# Mutating a minibinder at the strands of a HutD-family protein

The target is a HutD-family protein from Eubacteriales, or possibly one domain of it: MKDLNKKRIVSTWKGGKTTQLCIVPENASLQERNFDLRISSATIDLERSEFSDFRGYRRYLMKLEGDITLLIDDKTIIIKRDEAFEFMGDEKVISISKEPSRDFNVIIKKDKKADISIKENEKLNTNKGEYIFSLEKAKINGKDVDKYALYETDDESINLEGRFIYIKIIN

The starting design is a helical minibinder of 73 residues: NPNYSPQETVAILYYRGDRAGIRAFLEEFVAENGGSPEELEQALREAEQNPEEYLEILGEFIAAVKRAARARQ

Predicted complex (target, then binder):
């Protein structure tokens, strides 16, 4: 299991902060749009904001703190706790939130999908190239992990104490 | 604000806790777009009885009023 937390990149913008937790490959960048996968979390201090365009990508959004509603065309989508909402990166999306809020984003190339689920107090059989993200101060294999920490898994069995997001990439 | 969609305005008022503002806005929206006051009261009742779907219910009501208004030109 690989600790990704020392390679975080924090960006401050008018409406909050975005933490890039992971980008694949490591030498890719958000601005160049040359990544296969990006995992991030943002704090949102604006009542209303518009999402950036990620043409050619698929996106998944979960709420971590606060309440978030997305408006896509004429659809009103309430982001539910513990559920990933899937949308395409070229959709025009307006976010309305009860400030402050915090979200969790997975962005992958549109020809791939992710399976995103909550795991709580359980033994998990993982594969290489999967991810776990702590939702609270927790333990992995008896070792303490901070709240909001990201790890890449290998072909292994891990014991989770606490609540986590588990991310599988599906080709 | 005139630059926001009706769904954006309602969602903003909702998160501000301004339920009276939502009613006033939707009454005016319905009047301006030829919608039914009876259908508005039904939508408001349904939204209040289903708080987890509040914004989705009112969002769909707004979308329906907009579609009907466009069909009349």
């Amino acid at each position: 299991m690989k600790d990704l937390n020392k390679k975080r990149i924090v960006s401050t913008w008018k409406g909050g902060k975005t933490t890039q937790l992971c980008i694949v490959p490591e030498n890719a960048s958000l601005q160049e749009r040359n990544f296969d996968l990006r995992i991030s979390s943002a704090t949102i201090d604006l009542e209303r904001s518009e999402f950036s365009d990620f043409r050619g990508y698929r996106r998944y959004l979960m709420k971590l703190e606060g309440d978030i509603t997305l408006l896509i065309d004429d659809k009103t989508i309430i982001i539910k706790r513990d559920e990933a909402f899937e949308f395409m990166g070229d959709e025009k999306v307006i976010s309305i939130s009860k400030e402050p809020s915090r979200d969790f984003n997975v962005i992958i190339k549109k020809d791939k999908k992710a399976d995103i689920s909550i795991k709580e107090n359980e033994k998990l059989n993982t594969n290489k190239g999967e991810y776990i993200f702590s939702l609270e101060k927790a333990k992995i294999n008896g070792k303490d992990v901070d709240k909001y920490a990201l790890y890449e898994t290998d072909d292994e069995s891990i014991n989770l104490e606490g609540r986590f997001i588990y991310i599988k990439i599906i080709n | 604000n005139p630059n926001y969609s009706p769904q954006e305005t309602v969602a903003i008022l909702y998160y501000r806790g301004d339920r009276a503002g939502i009613r006033a806005f939707l009454e005016e929206f319905v009047a301006e777009n030829g919608g039914s006051p009876e259908e508005l009261e039904q939508a408001l009742r349904e939204a209040e009885q289903n708080p987890e779907e509040y914004l989705e219910i009112l969002g769909e009501f707004i979308a329906a009023v907009k579609r009907a208004a466009r069909a009349r030109q």

Every structure and outcome here reflects a computed view of the interface, not a laboratory measurement.

The binder lays helices 1 and 4 across the target's strands. On helix 1, A11, I12 and Y15 gather around target I96, while E8 and R16 form salt bridges with target R48 and E47, respectively. On helix 4, L55 and E56 cover target I78, and K66 pairs with target D74. Each mutant is compared with the parent sequence, the best design so far.

## A11→V, E38→A and E56→R

Weighed against the starting design, this mutant is predicted to bind better. V11 keeps alanine's contact with target I96 and adds T69, plausibly filling spare room. R56 only grazes target T76 and I78, and position 38 has no lasting contact before or after. Binder E53 gains a salt bridge to target K80, while binder L55 leaves target T69. No single mutation can be credited, and all three carry forward.

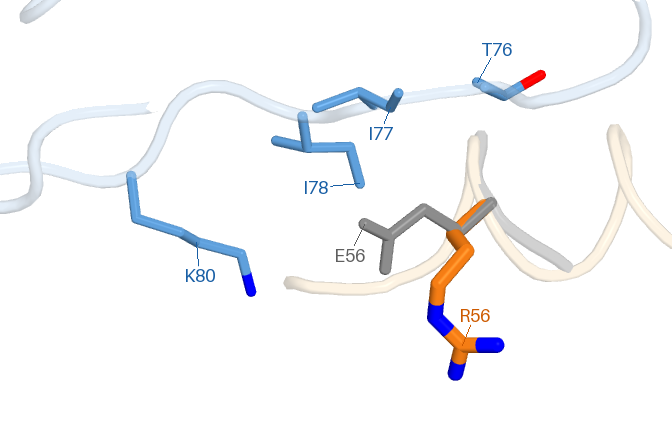
E56→R is shown with the old side chain gray, the new one orange, and target T76, I77, I78 and K80 blue. Dashes in these pictures mark polar contacts in a single prediction; the text goes by what most predictions agree on, which may be fewer bonds.

## Y4→A, G59→A and K66→Q

These mutations sharply lower predicted affinity. A4 gives up the ring that lies against target R48, and neutral Q66 loses the salt bridge to target D74. A59, like glycine, only brushes target T76. Binder Q7 also loses target L71 and D74, and binder E8 loses target I94, suggesting a wider loosening. The parent sequence stays.

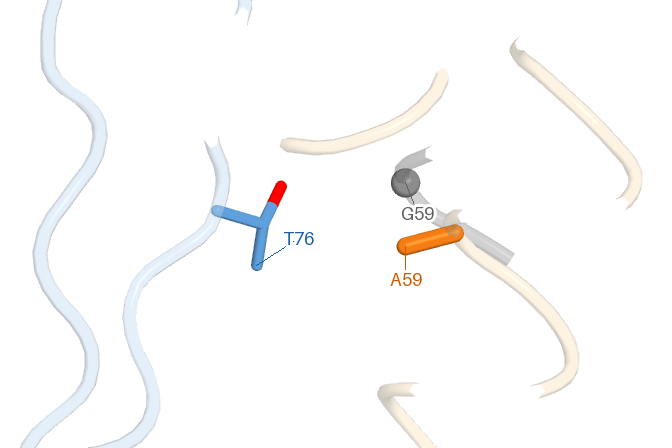
G59→A is shown beside target T76.

## Y15→N, L55→Q and R70→H

The likely result is a large loss of predicted affinity. In the parent sequence, Y15 spans target D67, T69, I96, S97 and K98, with a hydrogen bond to T69. Asparagine is probably too small to cover that patch. Q55 puts a polar group where leucine meets target I78, and mostly neutral H70 replaces an arginine paired with target D74. The mutant cannot be placed reliably and is dropped.

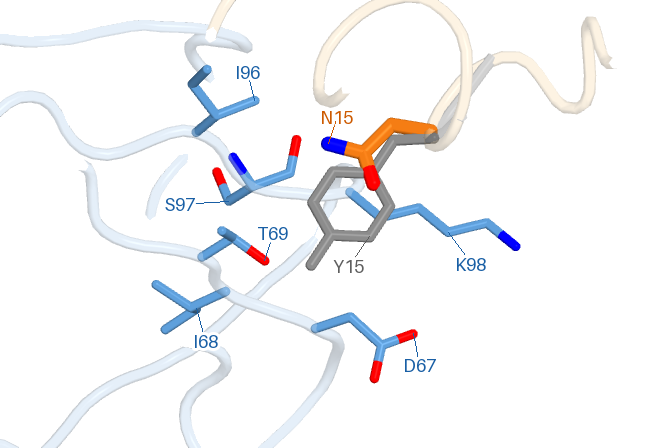
Y15→N is overlaid on the parent's pose, beside target D67, T69, I96 and K98.

## Y4→D, Y15→F and K66→Y

Compared with the parent sequence, computed binding is far worse. Phenylalanine keeps the ring but lacks the hydroxyl for bonding to target T69. The other mutations remove the ring beside target R48 and the positive charge beside target D74. With three changes and no dependable pose, the hydroxyl's own worth remains unknown.

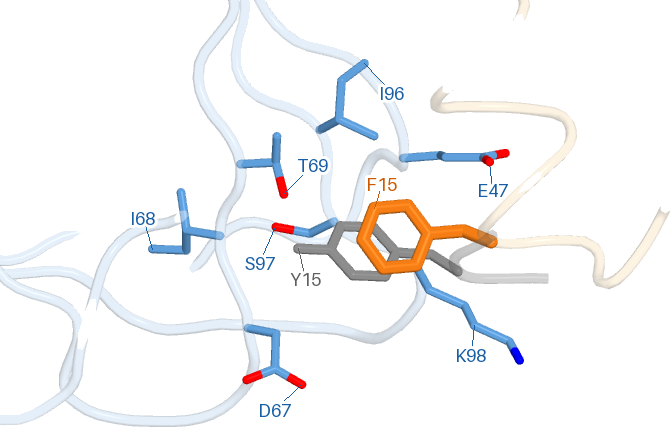
Y15→F is shown with target D67, T69, I96 and K98.

## Q7→K, V11→F and Y15→V

This combination cuts modelled affinity steeply, and the binder's placement becomes uncertain. Valine lacks tyrosine's reach, while F11 may crowd the space beside target T69 and I96. K7 could in principle pair with target D74, glutamine's hydrogen-bond partner, but any such benefit falls short.

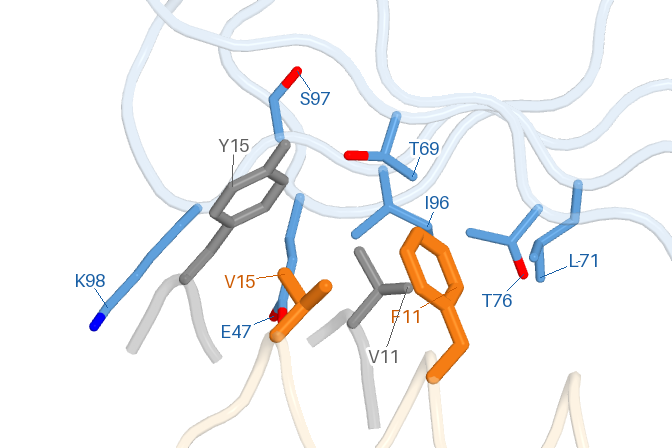
Y15→V and V11→F are shown with target T69, L71, I96 and K98.

## Q7→R, E8→L and Y15→L

Expect a large loss in affinity here. Leucine at position 8 cannot reproduce the salt bridge to target R48, and at 15 it offers neither a flat ring nor a hydroxyl. Hydrophobic bulk seems a poor substitute for those interactions, though no reliable pose shows what either leucine or R7 does.

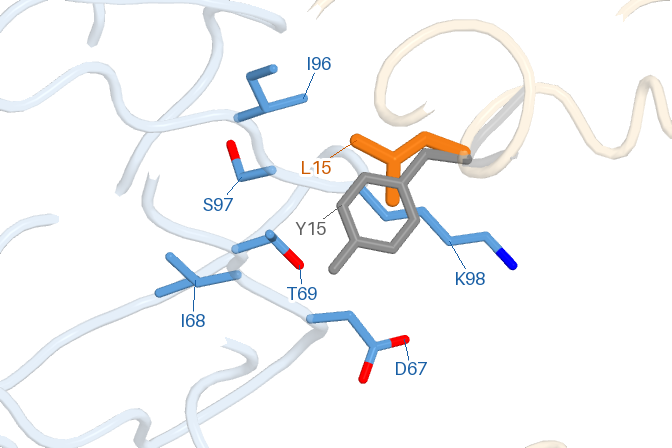
Y15→L is overlaid on the parent's pose, near target T69, I96 and K98.

## Q7→V, V11→L and Y15→H

Set against the parent sequence, this mutant is predicted to bind far worse. V7 has no side-chain group to hydrogen-bond with target D74, L11 is bulkier than the valine beside target I96, and H15 is smaller and more polar than tyrosine. Any of these could explain why no convincing complex emerges.

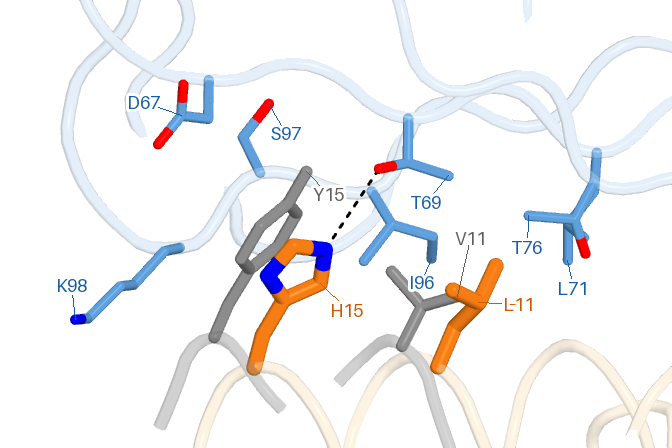
Y15→H and V11→L are shown with target D67, T69, L71 and I96.

## E28→K and L55→V

The pair greatly reduces computed affinity, leaving the pose unresolved. Valine shortens the side chain that rests on target I78. Binder E28, on helix 2, has no lasting target contact, so its charge reversal could act through the fold or overall electrostatics. The contacts do not settle the cause, and the mutant is set aside.

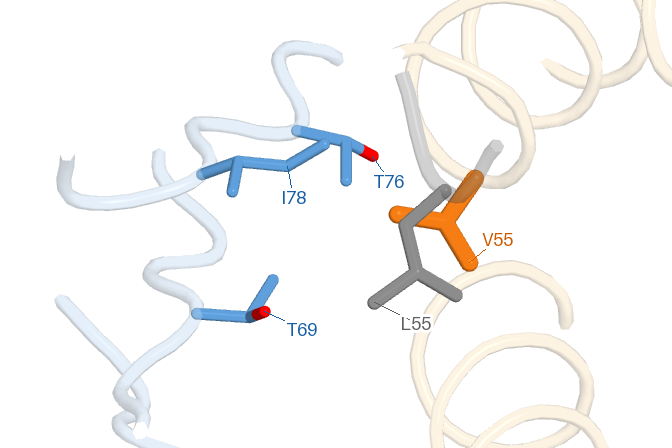
L55→V is shown with target T69, T76 and I78.

## N3→K and L55→V

The prediction points to a gain in affinity. V55 meets target T76 as well as I78, so its branched shape may suit this strand surface. K3, like asparagine, makes no persistent contact, and binder Q7 slips off target L71. Because V55 also appears in the preceding mutant, the contrast implicates the accompanying mutations: E28→K may harm, N3→K may help, or both. K3 and V55 enter the parent sequence.

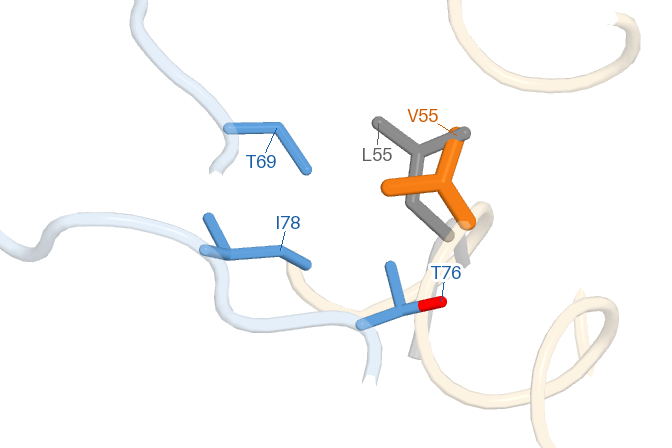
L55→V is shown alongside target T69, T76 and I78.

## E53→D, R56→V and K66→R

Judged against the new parent sequence, modelled binding is worse. The shorter D53 loses the salt bridge to target K80, and R66 only skims target D74, which also loses its hydrogen bond from binder Q7. V56 adds packing on target T76, apparently too little to compensate. These salt bridges seem to depend on geometry as well as charge.

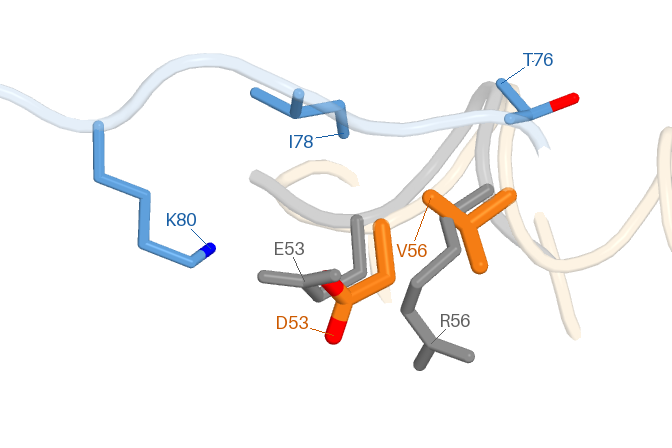
R56→V and E53→D are shown with target T76, I78 and K80.

## V11→S, R16→M and E53→K

Together these mutations severely weaken predicted binding. Serine offers less nonpolar surface to target I96, methionine cannot form the salt bridge to target E47, and K53 would bring a like charge toward target K80. These explanations rest on the parent's contacts, since the mutant has no trustworthy pose.

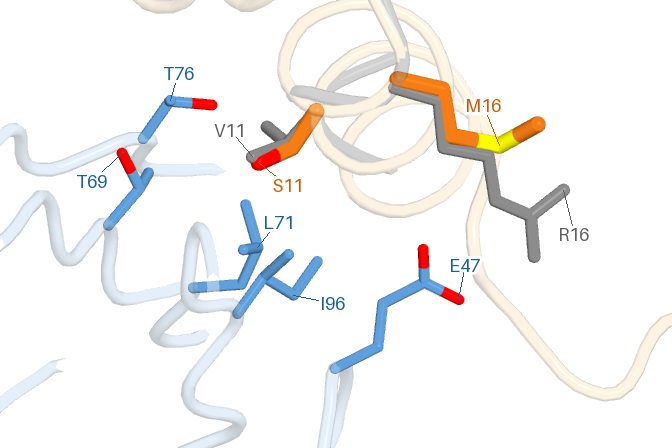
V11→S and R16→M are overlaid on the parent's pose, with target E47, T69 and I96.

## E8→F, Y15→S and E52→V

A large drop in affinity is expected. F8 removes the charge that complements target R48, and S15 removes the broad ring over target I96. Binder E52 makes only glancing contact in the parent sequence, so its replacement may matter less, although the new arrangement is uncertain.

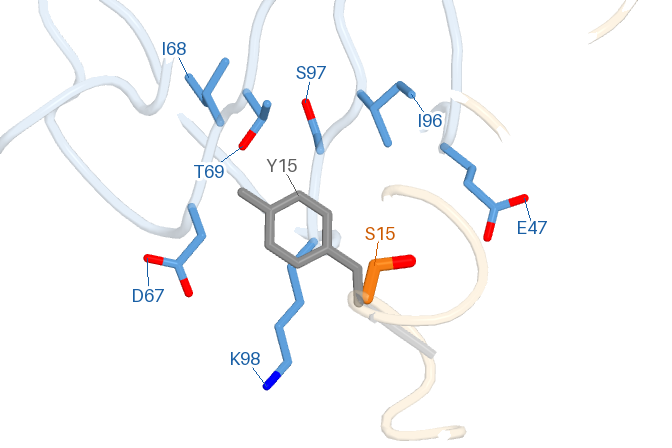
Y15→S is overlaid on the parent's pose, among target D67, T69, I96 and K98.

## R16→K and G59→Q

Beside the parent sequence, this mutant's computed binding is far poorer, and its position is ill defined. Lysine keeps the charge but lacks arginine's forked end for engaging target E47. Binder G59 lies close to target T76, where glutamine may not fit. Either mutation could be responsible.

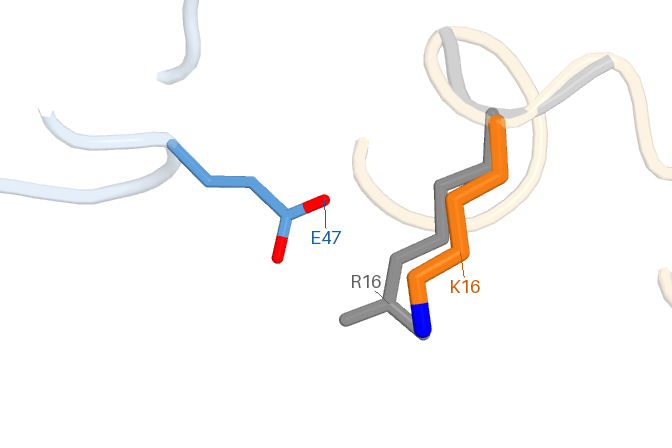
R16→K is overlaid on the parent's pose, next to target E47.

## Q7→S, E52→Y and A63→R

These changes lower modelled affinity by a wide margin. The short S7 loses the hydrogen bond to target D74, and Y52 scarcely reaches target I78. R63 lies against target D74 and K75, but the binder shifts, suggesting that the added bulk disturbs the original fit.

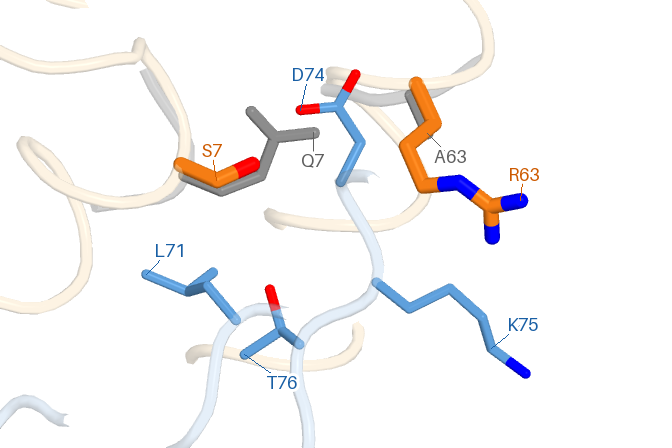
Q7→S and A63→R are shown with target L71, D74, K75 and T76.

## E8→M and E53→Y

The probable effect is a heavy loss of computed affinity. Both mutations replace glutamates that pair with target cations, R48 and K80 respectively. Methionine might preserve packing on target L71 and I94, but neither new residue can form a salt bridge, and no well-defined complex appears.

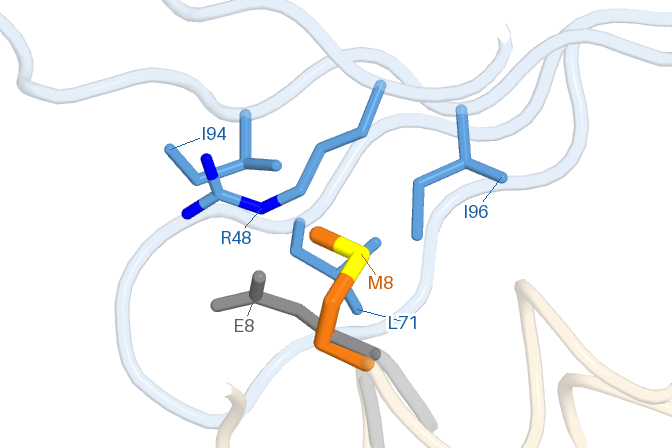
E8→M is overlaid on the parent's pose, with target R48, L71, I94 and I96.

## I12→L and Y15→S

Relative to the parent sequence, predicted binding is far weaker. L12 retains isoleucine's contacts with target E47 and I96. S15 merely brushes target E47 and K98, losing tyrosine's broad packing and its hydrogen bond to target T69. The missing ring is therefore the likelier cause, and neither mutation is kept.

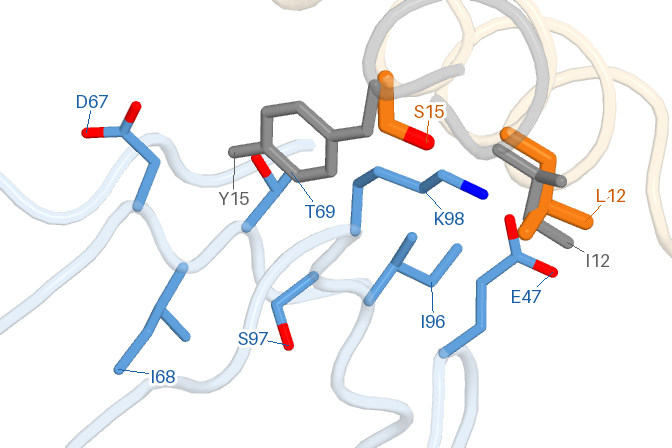
Y15→S and I12→L are shown with target E47, T69, I96 and K98.

## What the target asks of a binder

The best design carries N3→K, A11→V, E38→A, L55→V and E56→R: NPKYSPQETVVILYYRGDRAGIRAFLEEFVAENGGSPAELEQALREAEQNPEEYVRILGEFIAAVKRAARARQ

It is predicted to bind far better than the start, with a confidently modelled interface.

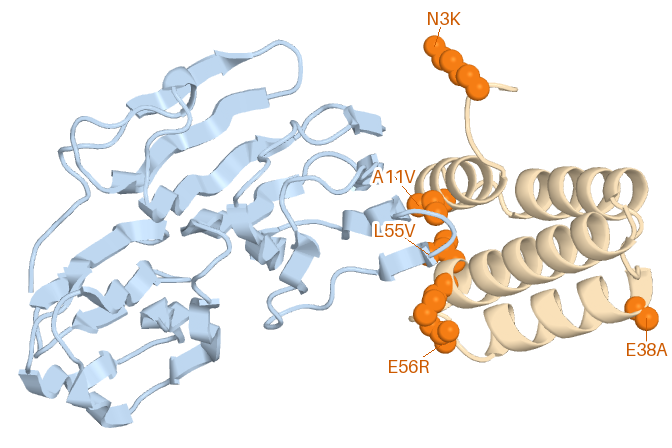
The final complex shows the target pale blue, the binder pale orange, and side chains that differ from the start as orange spheres.

The predictions favor closely fitted packing on the target's strands. Binder Y15 supplies a broad ring and a hydrogen bond to target T69, and every mutant replacing it fares far worse, though none changes it alone. Branched nonpolar residues complete the fit: V11 and I12 on target I96, and V55 on target T76 and I78, with binder R56 also resting on the latter.

Around this core, the predictions favor polar partners of matching charge and reach. Binder E8, R16, E53 and K66 pair with target R48, E47, K80 and D74, respectively. Binder Q7 adds a hydrogen bond to target D74, and binder Y4 lies against target R48.

Because the mutations come in groups, the cautions are inferences. The predictions argue against replacing Y15, removing or reshaping the salt bridges, adding bulk at binder positions 11, 59 and 63, and assuming that a charge reversal outside the interface is harmless.